Recognition of a BFD domain protein by a nanobody

The surface that this nanobody covers on its target, the BFD domain protein (2Fe-2S)-binding domain protein, is mostly helical, with some loop near the amino terminus. It mixes charged, polar and hydrophobic side chains. All structures and binding changes described here are computed, not measured.

Target sequence: MDNQEIIDQLTKVCICKGVSRQTIKKAISEGADTVEKVWSKTNTGNGSCKGKRCGEKIQQILDQWNKGQ

Starting nanobody: QVQLQESGGGLVQSGGSLRLSCAASRNISSFLAMGWYRQAPGNQRELVASITFGGRINYVDSVKGRFTISRDIAENTVYLQMNSLNPEDTAVYYCKGQDLEGFSLENYWGKGTQVTVSS

Predicted complex (target, then binder):
């Protein structure tokens, strides 16, 4: 029983599409390094939301990721 | 919190092998990424190898073909197999974990293990 996995499943990065933190982590871990690629891999950013609020959160995460720790 | 503990470092002759281990206090399959970094005297800490949640692996060019990163979910441990070691590999090796906390990427570091390669 991994509390982190449960939290990831329940934490929404894209509220209007209901896309979880777990789903975004999977996209990034599989090679998505731009917001556009994350949208493509997660089916987010379609419709009225178009990922505007989600896009900012995802871009922030990608900025940190791409710094290469 | 998250704790990472390296082991397996030591003194080895040029051409030799070592295997580093990084034990985690949290399920390693939950990290966005885990990896190995090293820092030699007078240098900046540099990436050696990384593995993502989805299994994507990267190596710095200088270790390709000689080093292998792997993980064992059951033992909750990430490994670095280091073969064909040379003196330029001498450094403190650090285990790193990365994961999202809230909507920010956080880094977790071990304390490091010394690897010394003699000629």
């Amino acid at each position: 029983m991994d509390n982190q996995e449960i939290i990831d499943q329940l934490t929404k990065v894209c509220i209007c599409k209901g896309v979880s933190r777990q789903t975004i982590k999977k996209a990034i871990s599989e090679g998505a390094d731009t917001v556009e690629k994350v949208w493509s891999k997660t089916n987010t950013g379609n419709g009225s939301c178009k990922g505007k609020r989600c896009g900012e959160k995802i871009q922030q995460i990608l900025d940190q990721w791409n710094k290469g720790q | 919190q998250v704790q990472l503990q390296e082991s397996g470092g030591g003194l080895v002759q040029s051409g030799g092998s070592l295997r580093l281990s990084c034990a985690a206090s949290r399920n390693i399959s939950s990290f966005l990424a885990m990896g190995w970094y090293r820092q030699a005297p007078g240098n900046q800490r540099e990436l050696v190898a990384s593995i993502t949640f989805g299994g994507r692996i990267n190596y710095v060019d200088s270790v390709k073909g000689r080093f292998t990163i792997s993980r064992d979910i059951a033992e909750n441990t990430v490994y670095l197999q280091m073969n064909s070691l040379n003196p330029e590999d001498t450094a403190v090796y650090y285990c790193k974990g990365q994961d999202l906390e809230g909507f920010s990427l956080e880094n977790y570091w071990g304390k490091g293990t010394q690897v010394t390669v003699s000629s």

Residues are numbered sequentially along each chain, without an antibody numbering scheme. Each mutant is made from the current lead, initially the starting nanobody, and compared with it.

1. The first mutant is N27->E + L100->M + S104->G + L105->Y. Binder N27, in CDR1, hydrogen-bonds to target D2. In CDR3, L100 rests against target R21, K25 and I61, S104 bonds to target Q64, and L105 meets target Q64 and W65. The predicted outcome for binding is a large decline. No reliable pose emerges, and no single mutation can be blamed.

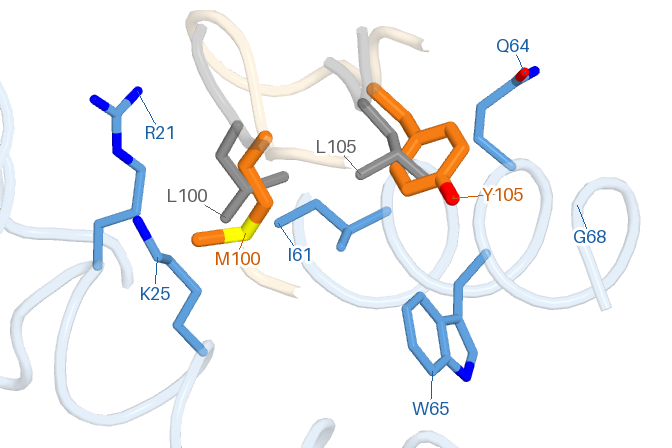
L100->M and L105->Y near target R21, K25, I61, Q64 and W65, with old side chains gray, new ones orange and target residues blue. Here and below, any dashes link polar atoms that lie close in one sampled model; the discussion ignores those that don't recur across predictions.

2. In S30->Y + D99->W + F103->T + N107->L, the outgoing S30 touches target Q4 and K25, D99 forms a salt bridge with target K25, F103 covers target T11, V13 and K57, and N107 meets target Q69. Modelled affinity falls below the current lead's. Binder Y30 gains a hydrogen bond to target D2 and T103 one to target Q60, but W99 merely leans on target Q4 and L107 holds no lasting contact. The lost salt bridge may outweigh the gains.

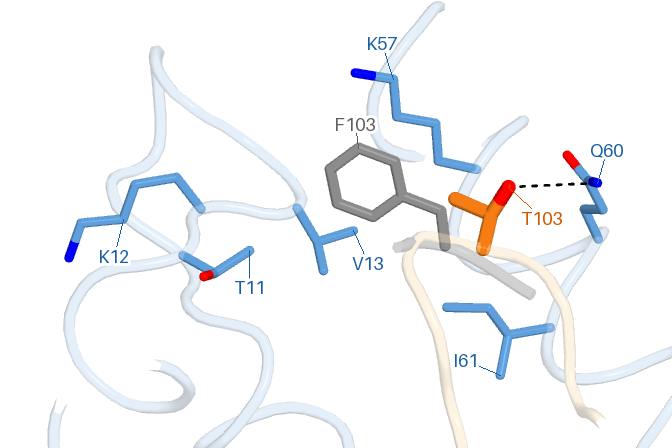
F103->T with target T11, V13, K57, Q60 and I61.

3. R26->K shortens a CDR1 side chain that lies against target Q4 and hydrogen-bonds to it. This mutant is expected to associate less readily than the current lead. Lysine only grazes Q4, suggesting that positive charge cannot substitute for arginine's reach and broad guanidinium group.

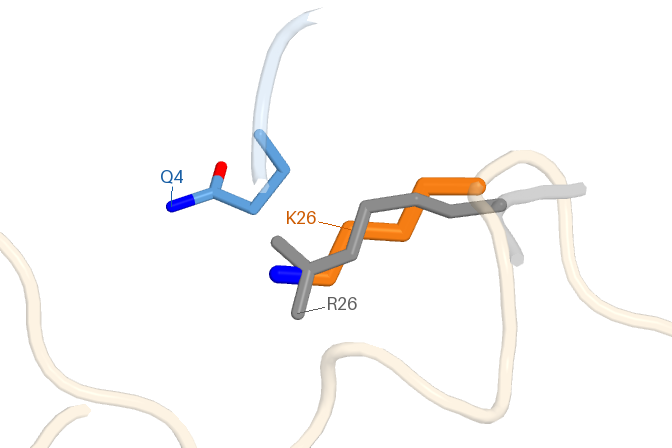
R26->K beside target Q4.

4. L32->K puts a charge where a CDR1 leucine nestles among target K25, I28, S29 and W65. With this mutation, predicted binding goes down sharply. The complex cannot be placed with confidence, plausibly because lysine would be partly buried on a hydrophobic patch beside another lysine.

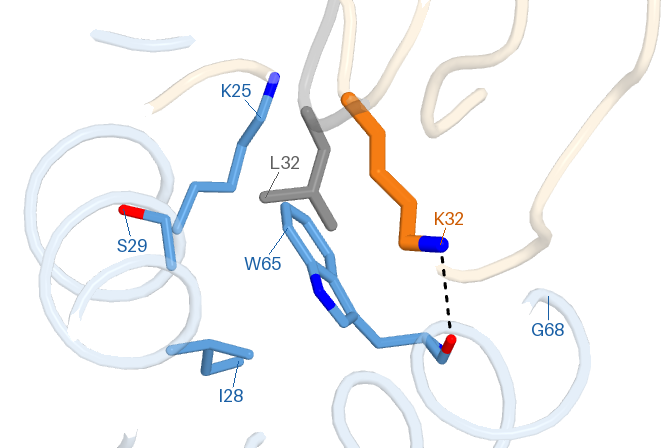
L32->K among target K25, I28, S29 and W65.

5. R26->E reverses the charge of the binder arginine that engages target Q4. It leaves the nanobody a much weaker binder in the prediction. Glutamate finds no stable partner, and CDR3 loses hydrogen bonds to target R21 and Q64. Besides being shorter, glutamate may be repelled by the target's acidic amino-terminal segment.

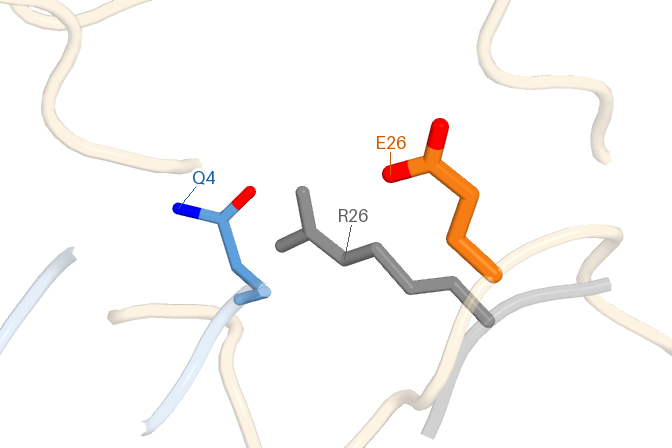
R26->E beside target Q4.

6. D99->T removes a CDR3 carboxylate that pairs with target K25 but also sits near the like-charged target D8. The computed outcome is a decline. Threonine keeps no steady contact, and neighbouring binder L100 slips off target K25. The salt bridge seems worth more than any relief from repulsion.

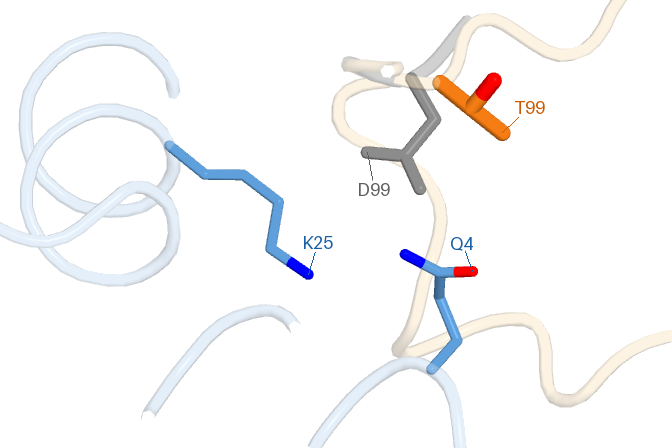
D99->T with target Q4 and K25.

7. L100->F enlarges the CDR3 residue lying against target R21, K25 and I61. Predicted affinity improves, and this mutant becomes the current lead. Phenylalanine keeps those partners and also reaches target I24, probably filling a hollow lined by isoleucines and the hydrocarbon stems of the basic residues. Elsewhere, binder L105 gains contact with target I61, while binder R26 and T52 give up hydrogen bonds.

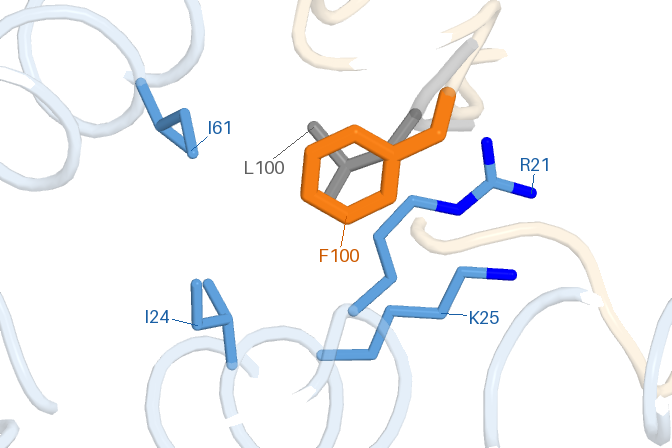
L100->F among target R21, I24, K25 and I61.

8. N27->S + L32->V + F100->K + N107->R alters the binder's hydrogen bond to target D2, its leucine on target K25, I28 and W65, its ring on target I24 and I61, and a glancing contact with target G68. The mutant is predicted to associate far less readily. Its pose is uncertain; a charge in the hydrophobic hollow is a plausible cause, though not an isolated one.

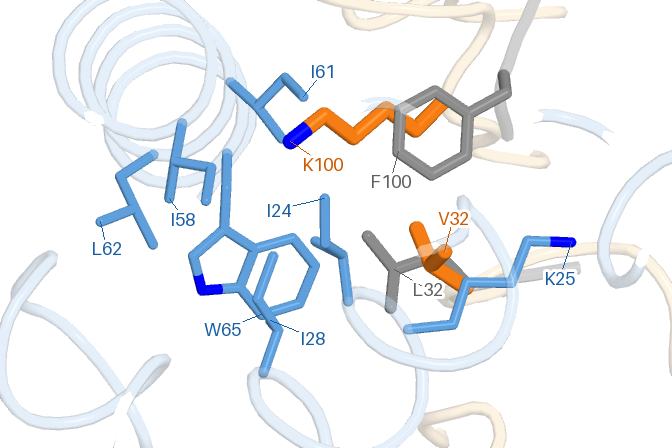
F100->K and L32->V, laid onto the earlier design's pose, with target I24, K25, I28, I61 and W65.

9. S29->F + L32->I + Q98->E + F100->L changes binder S29, which has no regular partner, L32 and Q98, which both touch target W65, and F100 in its hollow. Q98 also bonds to the backbone of target Q64. With these mutations, computed binding drops steeply. No dependable pose is available to explain why, although the return to L100 undoes an earlier gain.

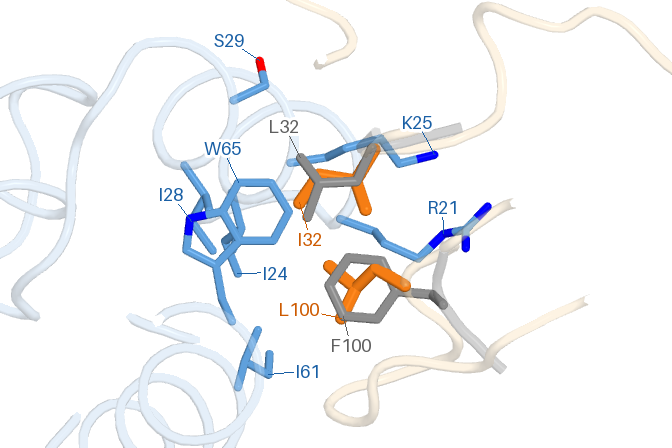
F100->L and L32->I with target R21, I24, K25, I28, I61 and W65.

10. F100->P replaces the binder ring that spans target R21, I24, K25 and I61. It leaves a far weaker predicted binder. Proline retains only K25 and I61, and binder Y37 and K96 lose hydrogen bonds to the backbone of target G68. Proline probably underfills the hollow and may also distort CDR3.

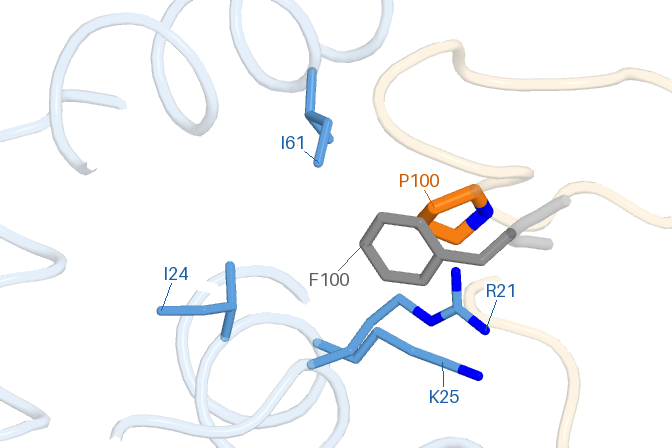
F100->P among target R21, I24, K25 and I61.

11. G54->I adds a side chain where CDR2 just brushes target S29. The predicted outcome is essentially no change, and the mutation is not kept. Isoleucine lies against target S29 and E30, and its backbone bonds to that serine. Hydrophobic contact on this polar patch apparently earns little.

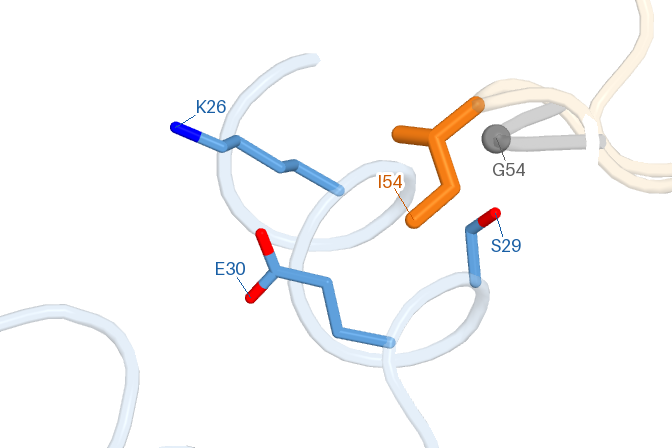
G54->I beside target K26, S29 and E30.

12. F53->Y + G54->N + R56->N + Q98->V mainly reworks CDR2. Binder F53 rests on target K25, G54 and R56 skim the surface around target S29, and Q98 engages target Q64 and W65. Modelled affinity improves, and all four mutations pass into the current lead. Y53 hydrogen-bonds to target Q22 while covering target K25 and K26, both asparagines bond to the backbone of target S29, and V98 stays on target W65. Defined hydrogen bonds in place of loose contacts may explain the gain, but the credit cannot be apportioned.

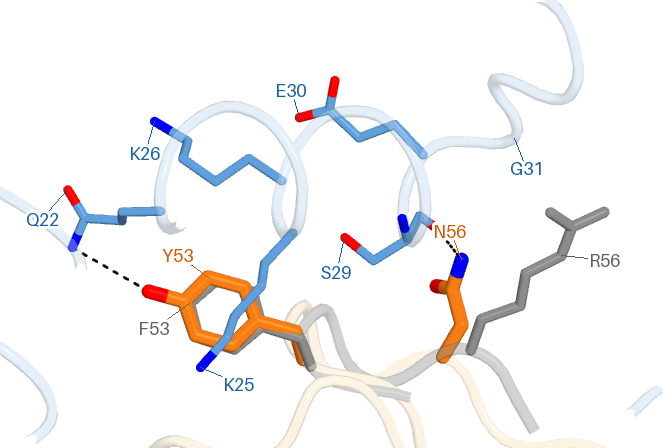
F53->Y and R56->N with target Q22, K25, K26, S29 and E30.

13. S30->D + Y53->F + N54->G + F100->L replaces the serine on target Q4 and K25 and reverts the residues that reach target Q22, S29 and I24. The mutant is expected to associate much less readily than the current lead. Binder D30 sits near the acidic target D2 and E5, and the contacts with target Q22 and I24 vanish. Repulsion probably compounds the cost of the reversions.

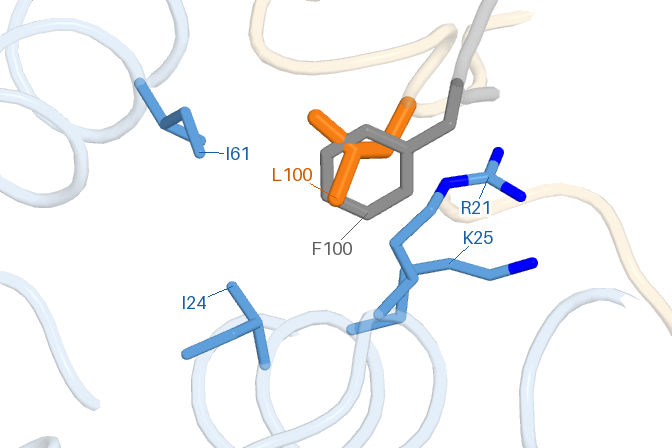
F100->L among target R21, I24, K25 and I61.

14. F103->L trims the CDR3 side chain lying on target loop residues T11 and V13. With this mutation, predicted binding stays about level, and the current lead stands. Leucine touches only V13, so the ring's contact with T11 appears dispensable.

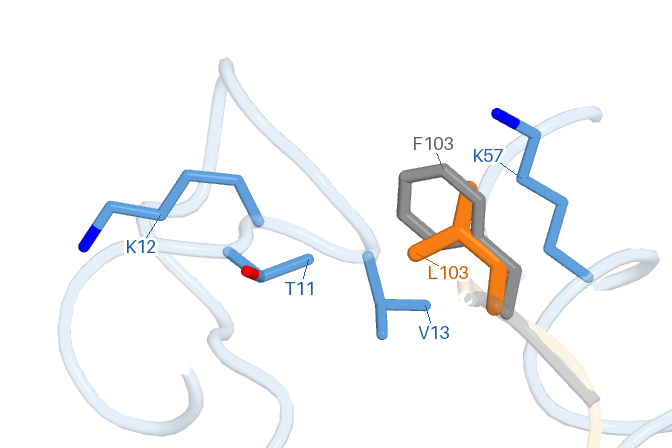
F103->L with target T11, K12, V13 and K57.

15. F103->Y adds a hydroxyl to the same ring on target T11 and V13. It leaves a roughly equal binder in the model and is not carried forward. Tyrosine keeps both partners and adds packing and a backbone hydrogen bond with target K57. These extra contacts bring no evident benefit, suggesting a tolerant position.

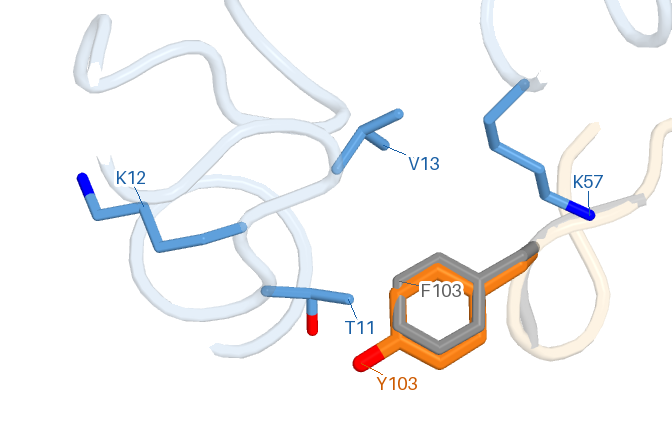
F103->Y with target T11, K12, V13 and K57.

16. D99->S substitutes a small neutral residue for the binder aspartate paired with target K25. The computed outcome is a large decline, with no trustworthy pose. Loss of the salt bridge is again the likely cause, though the contacts do not explain why serine is so disruptive when threonine preserved a pose.

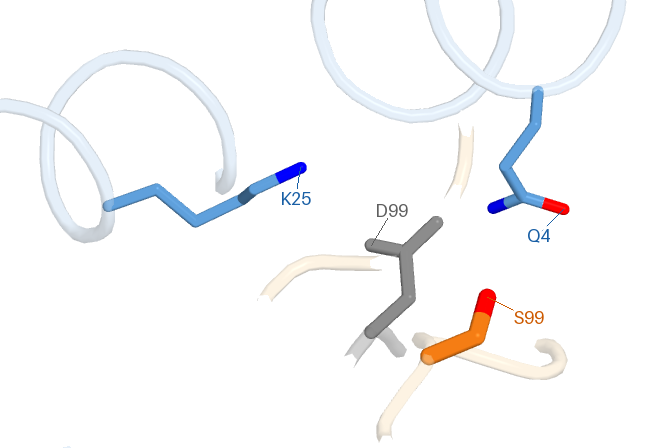
D99->S with target Q4 and K25.

17. N54->Q + N56->L + V98->Y + D99->N changes both asparagines bonded to target S29, the valine on target W65 and the aspartate on target K25. Predicted affinity falls far below the current lead's. Both CDR2 bonds to the backbone of target S29 disappear, although Y98 gains one to target G68. N99 still hydrogen-bonds to target K25, but a neutral amide may be a poor substitute for an ion pair.

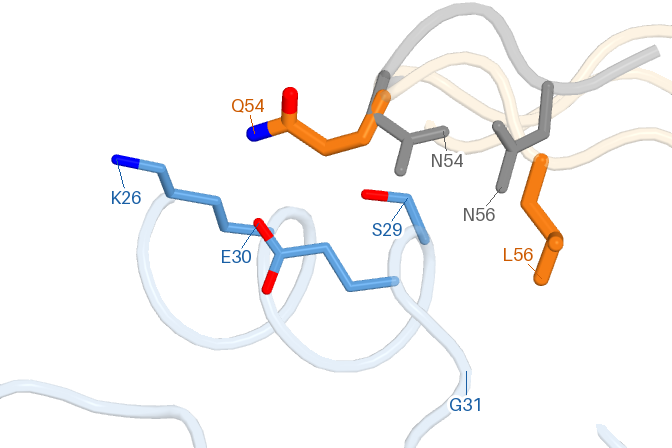
N54->Q and N56->L beside target K26, S29, E30 and G31.

18. L105->M exchanges the CDR3 leucine that lies across target I61, Q64 and W65. The mutant is predicted to associate about as readily as the current lead, which is retained. Methionine keeps the packing against I61 and W65 and the backbone hydrogen bond to Q64, so it seems to do much the same job.

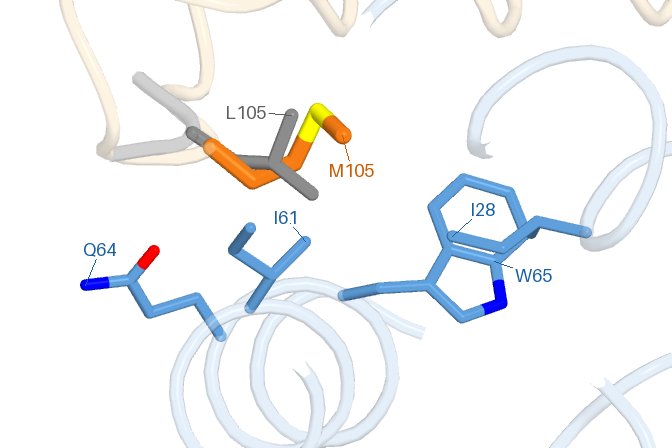
L105->M with target I28, I61, Q64 and W65.

19. In S29->A + S30->K + A33->S + D99->N, binder S29 grazes target E5, S30 meets target Q4 and K25, A33 sits on target W65, and D99 pairs with target K25. The mutations leave a much weaker predicted binder, without a reliable pose. Removing the carboxylate while adding a lysine near target K25 may be responsible, but the effects cannot be separated.

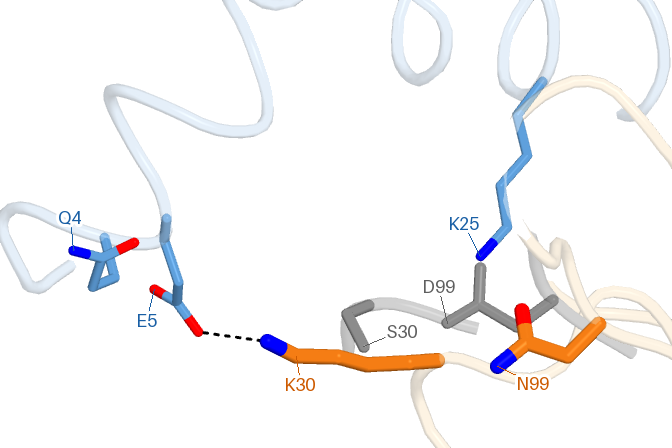
S30->K and D99->N with target Q4, E5 and K25.

The best design overall is mutant 12, which carries F53->Y + G54->N + R56->N + Q98->V + L100->F. It is predicted to bind far better than the starting nanobody, and its interface is modelled with confidence.

Final nanobody: QVQLQESGGGLVQSGGSLRLSCAASRNISSFLAMGWYRQAPGNQRELVASITYNGNINYVDSVKGRFTISRDIAENTVYLQMNSLNPEDTAVYYCKGVDFEGFSLENYWGKGTQVTVSS

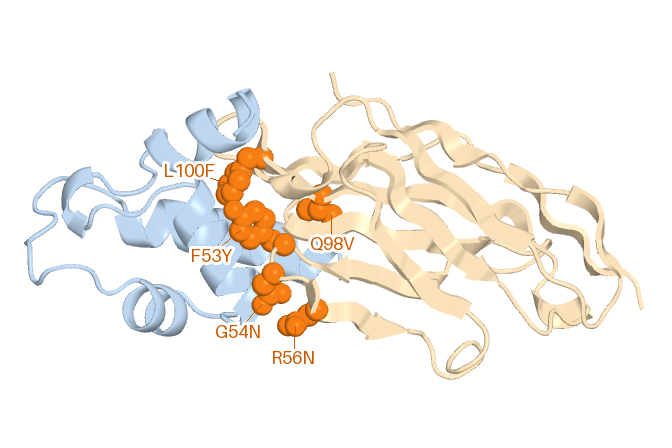
The whole final complex, with the target pale blue, the binder pale orange and side chains that differ from the start as orange spheres.

The predictions favor a binder that surrounds target K25, pairing its charge with D99 and covering the adjacent hydrophobic surface. That calls for phenylalanine at binder position 100 to reach target I24 and I61, and leucine at 32 against target I28 and W65. Arginine is preferred at binder position 26, beside target Q4. In CDR2, Y53, N54 and N56 supply hydrogen bonds to target Q22 and S29, and are favored as a group together with V98. There is latitude at binder position 103, which accepts phenylalanine, leucine or tyrosine, and at 105, which accepts leucine or methionine.

The predictions disfavor a neutral residue at binder position 99, lysine at 32, proline at 100, and lysine or especially glutamate at 26. More tentatively, since the evidence comes from combined mutations, they argue against lysine at 100 and against acidic residues at 27 or 30, which face the target's acidic amino terminus.